Editing a minibinder against a Bacillales post-transcriptional regulator

The target is a post-transcriptional regulator from Bacillales, or possibly one domain of it.

Target sequence: MESKYNSKLKKQQERELLDEYHKLVTEQALEPLYQSFIEWKQGELPYFELTERIHLFHKKNQEIYKDFEYTGRQELVLLAKMKLGRLTKEEILEYSWLLERWGYEDNNS

Starting binder sequence: SSRILRRLEVFYDIVEEALRQAGPSEAAFLRMLLSEARSLIDRLRRGEASDERAARRLRRFASLFAQNPEYASIARYVLRQ

All structures and binding effects here are computed rather than measured, and they may be mistaken.

The first trial makes the edits E26W and S35H in the binder's second helix, leaving what is predicted to be a much weaker binder. In the starting design, which is the incumbent, E26 rests against the target's W97 and S35 hydrogen-bonds to the target's Q74. The variant has no reliable bound structure. Both replacements are bulkier, so crowding is plausible, but neither can be singled out.

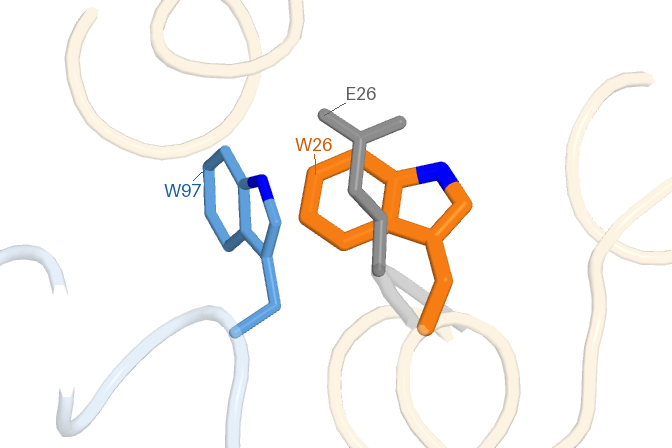
The binder's E26W edit beside W97, with the old side chain in gray, the new one in orange and the target in blue. Throughout, dashed lines are the polar contacts of just the one model drawn; the text goes by what most predictions agree on, which may be fewer bonds.

Adding F29W and M32E to the binder should make binding much weaker. In the incumbent's second helix, F29 lies against the target's W97 and L98, and M32 against its Q74 and E75. The variant cannot be placed with confidence. Tryptophan may be too large, and glutamate would put a negative charge near the target's E75.

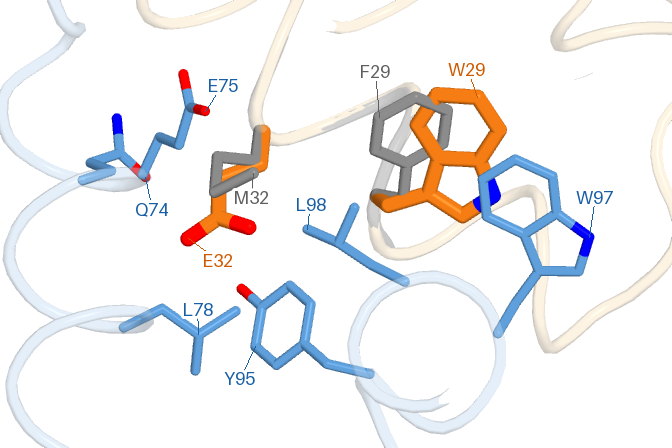
F29W and M32E, overlaid on the earlier design's pose, near target residues Q74, E75, W97 and L98.

S25E and Q67M leave the binder's predicted hold on the target far tighter than the incumbent's. In the second helix, S25 only grazes the target's W97, whereas the longer E25 packs against it. In the third helix, Q67 touches only W97, while M67 also reaches the target's L98 and R101. A flexible, nonpolar methionine probably suits this largely hydrophobic patch better than an amide does, although the edits share the credit. Both are carried forward in the new incumbent.

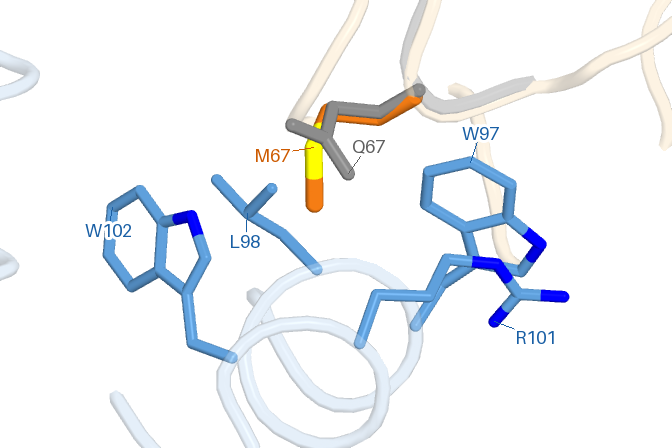
Q67M beside the target's W97, L98, R101 and W102.

The next trial pairs F29I with R57L: a far worse binder, by prediction. The incumbent's F29 covers the target's W97 and L98, and its R57, in the third helix, leans on Y70 in a target loop. No dependable complex emerges for the variant. Isoleucine lacks the flat ring that can lie against a tryptophan, but this pair alone cannot show which edit is responsible.

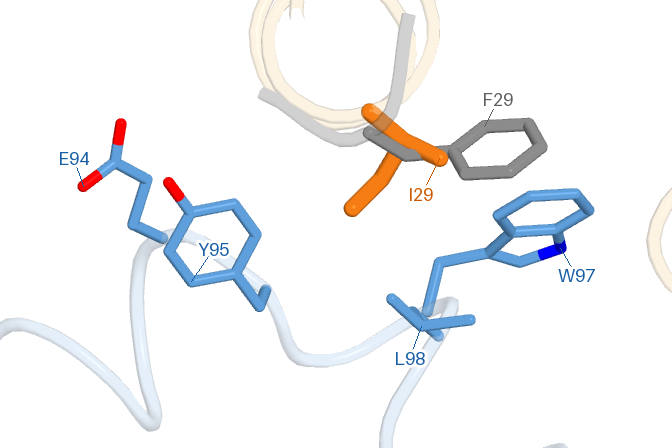
F29I beside the target's E94, Y95, W97 and L98.

With M32N and M67V on the binder, predicted affinity falls sharply relative to the incumbent. M32 now spans the target's Q74, E75 and Y95, and M67 spans its W97, L98 and R101. The variant's position on the target is uncertain. Asparagine and valine are both shorter than methionine and may fail to reach across these surfaces.

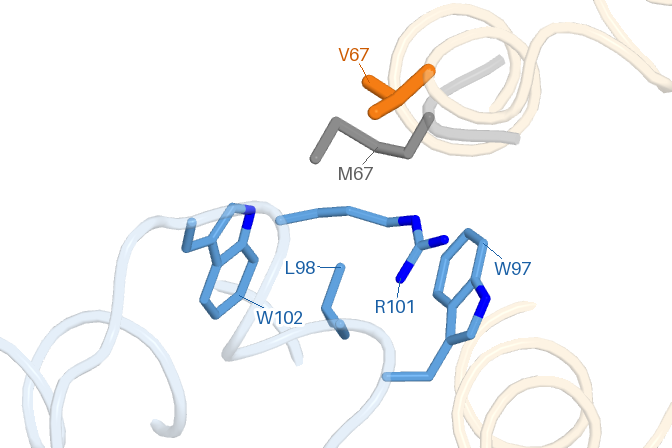
M67V, overlaid on the earlier design's pose, with the target's W97, L98, R101 and W102.

F29Y and E36K, applied to this binder, are expected to yield a much looser binder of the target. The first adds a hydroxyl to the ring facing the target's W97 and L98. The second reverses a charge in the second helix, where E36 hydrogen-bonds to the backbone of the target's R73, Q74 and E75. Backbone NH groups suit a carboxylate, and lysine cannot accept their hydrogen bonds. That is a possible cause, though the variant gives no trustworthy structure to check.

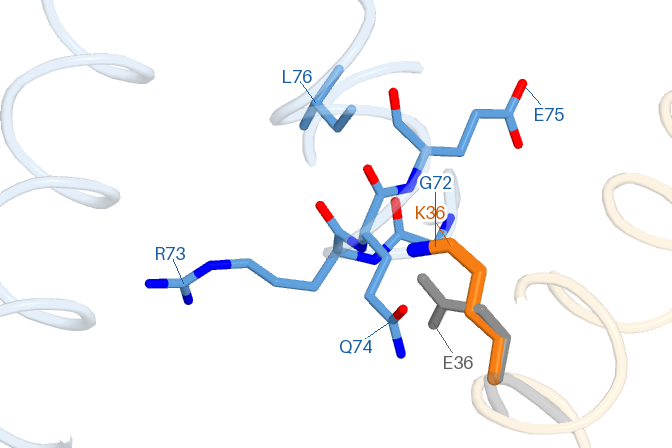
E36K, overlaid on the earlier design's pose, beside target residues G72 to L76.

R57K and N68V leave a much weaker binder in the prediction. The incumbent's R57 touches the target's Y70, and N68, in the loop after the third helix, touches the target's W97. The variant finds no convincing placement. Lysine keeps the positive charge and valine might be expected to suit a tryptophan, so these contacts do not readily explain the loss.

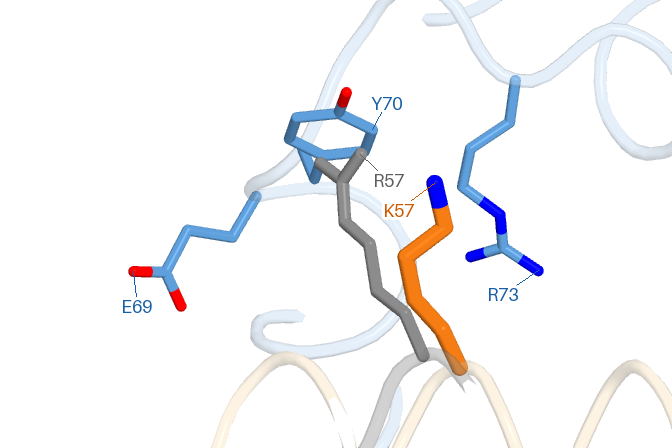
R57K beside the target's E69, Y70 and R73.

Adding M32R and R57M should make binding far weaker. The edits put a charge where M32 meets the target's Q74, E75 and Y95, and remove one where R57 meets its Y70. Arginine might in principle pair with the target's E75, but no reliable complex is modelled. Its large, charged tip may fit poorly in the methionine's space, although R57M could also contribute.

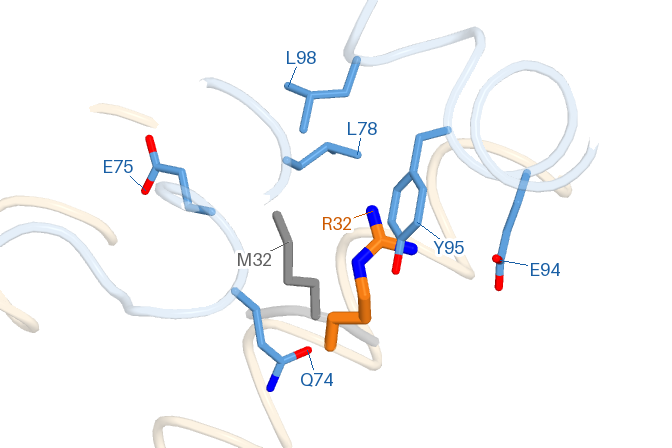
M32R, overlaid on the earlier design's pose, near the target's Q74, E75 and Y95.

E26L and R60D leave the modelled hold on the target much looser than the incumbent's. L26 still packs against the target's W97, but the binder's neighbouring E25 no longer does. In the third helix, R60 lies along the target's D67, Y70 and T71 and forms a salt bridge with D67. D60 gives these up for a salt bridge with the target's R73, while the binder's E36 loses its hydrogen bond to the R73 backbone. A new charge pair apparently need not repay the contacts it displaces.

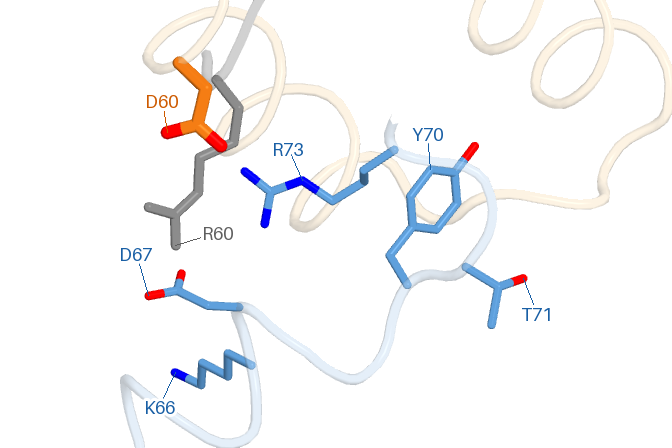
R60D among the target's K66, D67, Y70, T71 and R73.

R56I with R57I, both in the third helix: a far worse predicted binder. Both arginines touch the target's Y70, and R56 also sits near the like charge of its K66. I57 keeps the Y70 contact, but I56 makes no lasting contact with the target. The binder's S35 and E36 also lose hydrogen bonds, to the target's Q74 and R73 backbone respectively. Removing a possible repulsion seems not to make up for the lost reach.

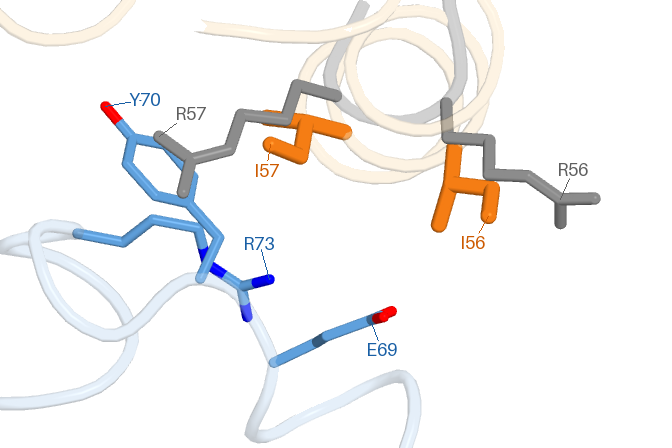
R56I and R57I with the target's E69, Y70 and R73.

For the variant carrying F29Y and R57H, computed affinity is greatly decreased relative to the incumbent. Y29 meets the target's W97 and L98 just as phenylalanine does, so tyrosine can be accommodated, though perhaps at a cost. H57 loses steady contact with the target. The binder's R56 leaves the target's Y70 for E63 and K66, and its R60 loses the salt bridge to the target's D67. Weaker coverage of Y70 may be part of the explanation.

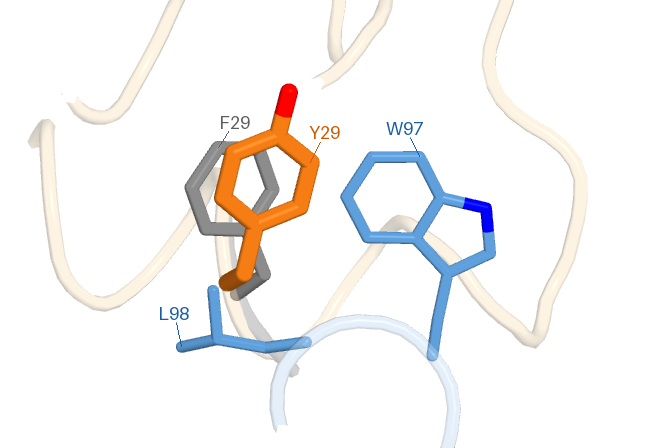
F29Y against the target's W97 and L98.

M32L and L64H, applied to the incumbent, yield a far looser binder in the model. M32 reaches the target's Q74, E75 and Y95, while L64, in the third helix, packs against the target's E75 and L98. The variant has no well-defined bound arrangement. Leucine is branched where methionine is slender, and histidine brings polarity to a nonpolar contact, so either could spoil the fit.

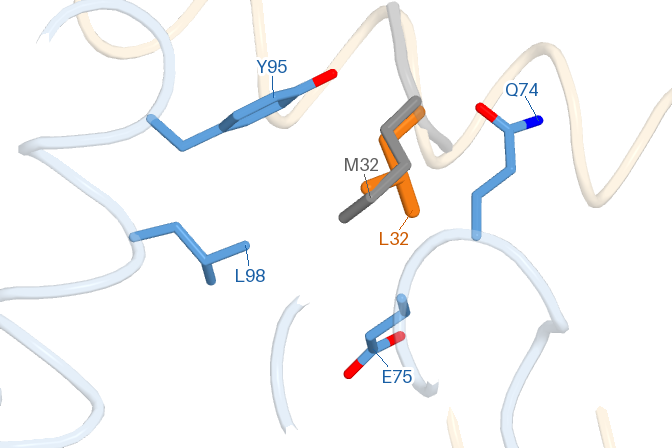
M32L beside the target's Q74, E75, Y95 and L98.

F29L and R60Q leave a predicted weaker binder, though the drop is less severe than the earlier ones. L29 retains the contacts with the target's W97 and L98. Q60 trades arginine's contacts, including the D67 salt bridge, for packing and a hydrogen bond with the target's R73. The binder's R43 gains a hydrogen bond to the target's Y70, but its S35 and E36 lose those to Q74 and the R73 backbone. These substitutes seem to preserve the interface only in part.

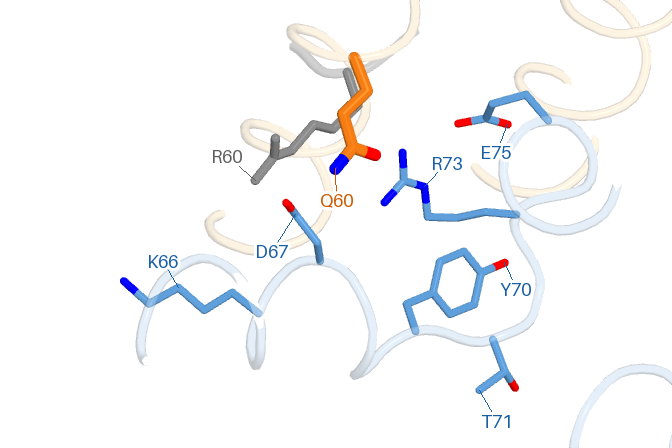
R60Q near the target's D67, Y70, T71, R73 and E75.

Adding M32E and E36R should make binding much weaker. Glutamate again replaces the methionine beside the target's E75, and arginine replaces the carboxylate that bonds to the target's backbone from R73 to E75. The model cannot settle on a complex. Like lysine before it, arginine at position 36 cannot accept those hydrogen bonds, though the accompanying edit again prevents a clean test.

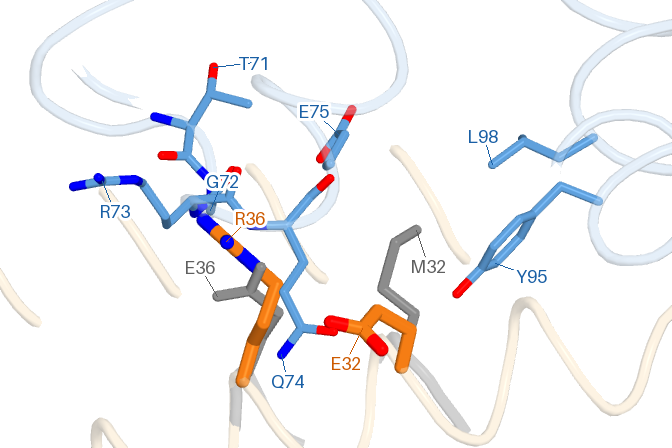
M32E and E36R, overlaid on the earlier design's pose, near target residues T71 to E75 and Y95.

R53T and R57L leave the predicted hold on the target tighter than the incumbent's. In the third helix, T53 keeps contact with the target's Y70 but gives up arginine's salt bridge to its E69. L57 packs against both Y70 and R73 of the target. The binder's L40 and R43 also close in on Y70, with R43 forming a hydrogen bond, although its R56 leaves that ring and its E36 loses the bond to the R73 backbone. Smaller, uncharged side chains may let the tyrosine nestle between the two helices. R57L also appeared in the unfavorable pair with F29I, so its effect cannot be judged apart from its partner. Both edits pass into the new incumbent.

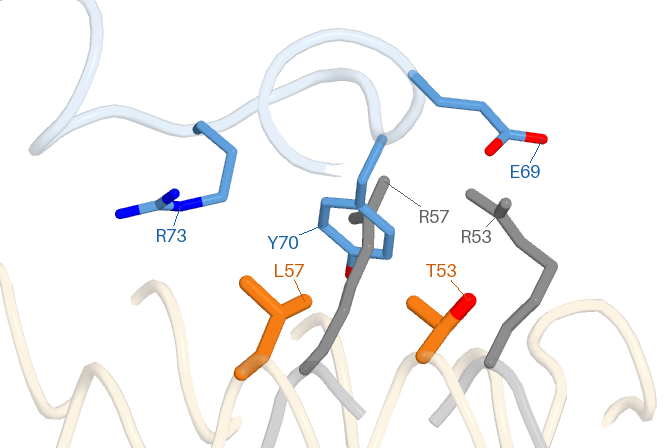
R53T and R57L beside the target's E69, Y70 and R73.

R56H together with N68V: a far worse binder, according to the prediction. In this incumbent, R56 forms salt bridges with the target's E63 and D67. H56 hydrogen-bonds to the same residues but, being mostly uncharged, probably attracts them less. V68 touches the target's W97 as asparagine does. The binder's R43 loses its hydrogen bonds to the target's Y70 and T71 backbone, and its S35 loses the one to Q74. Both trials containing N68V fare badly, but neither isolates it.

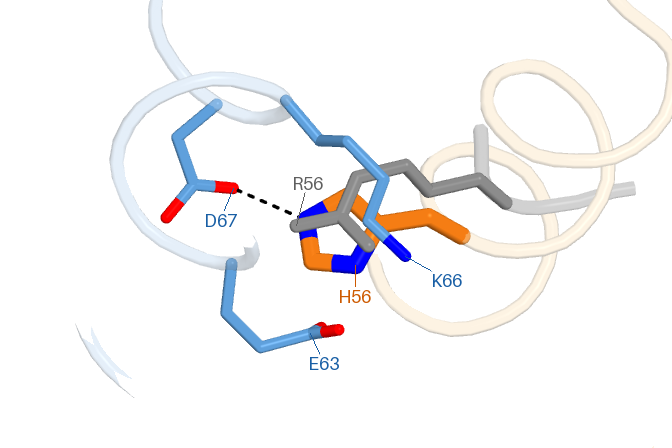
R56H with the target's E63, K66 and D67.

The best design overall carries S25E, R53T, R57L and Q67M. It is predicted to bind far better than the starting design, with a confidently modelled interface.

Final binder sequence: SSRILRRLEVFYDIVEEALRQAGPEEAAFLRMLLSEARSLIDRLRRGEASDETAARLLRRFASLFAMNPEYASIARYVLRQ

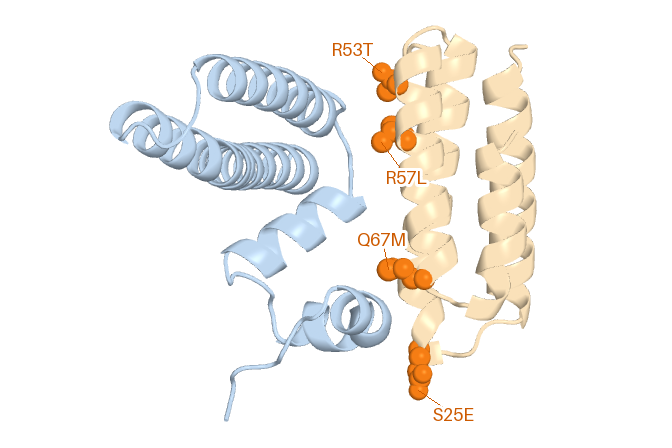
The whole final complex, with the target in pale blue, the binder in pale orange and the side chains that differ from the start as orange spheres.

Because every trial changes two residues, the preferences of this target are inferences. At the target's W97 and L98, the predictions favor long or aromatic nonpolar side chains, supplied by the binder's F29 and M67, with L64 nearby against the target's E75 and W102. The binder's E25 accompanies the largest gain but has no clear contact in the final model. Beside the target's Q74, E75 and Y95, the predictions favor the binder's flexible M32, with S35 bonding to Q74 and the carboxylate of E36 engaging R73 and the adjoining backbone. Around the target's Y70, they favor compact, uncharged T53 and L57 together on the binder, supported by L40 and R43. They also favor keeping the binder's R56 and R60, which end up paired with the target's acidic E63, D67 and E75.

The predictions argue against charged or shorter replacements at binder position 32, a positive charge at 36, departures from phenylalanine at 29 and removal of the arginines at 56 and 60. They also caution against judging an edit by one new contact, since its gain can come with losses elsewhere in the interface.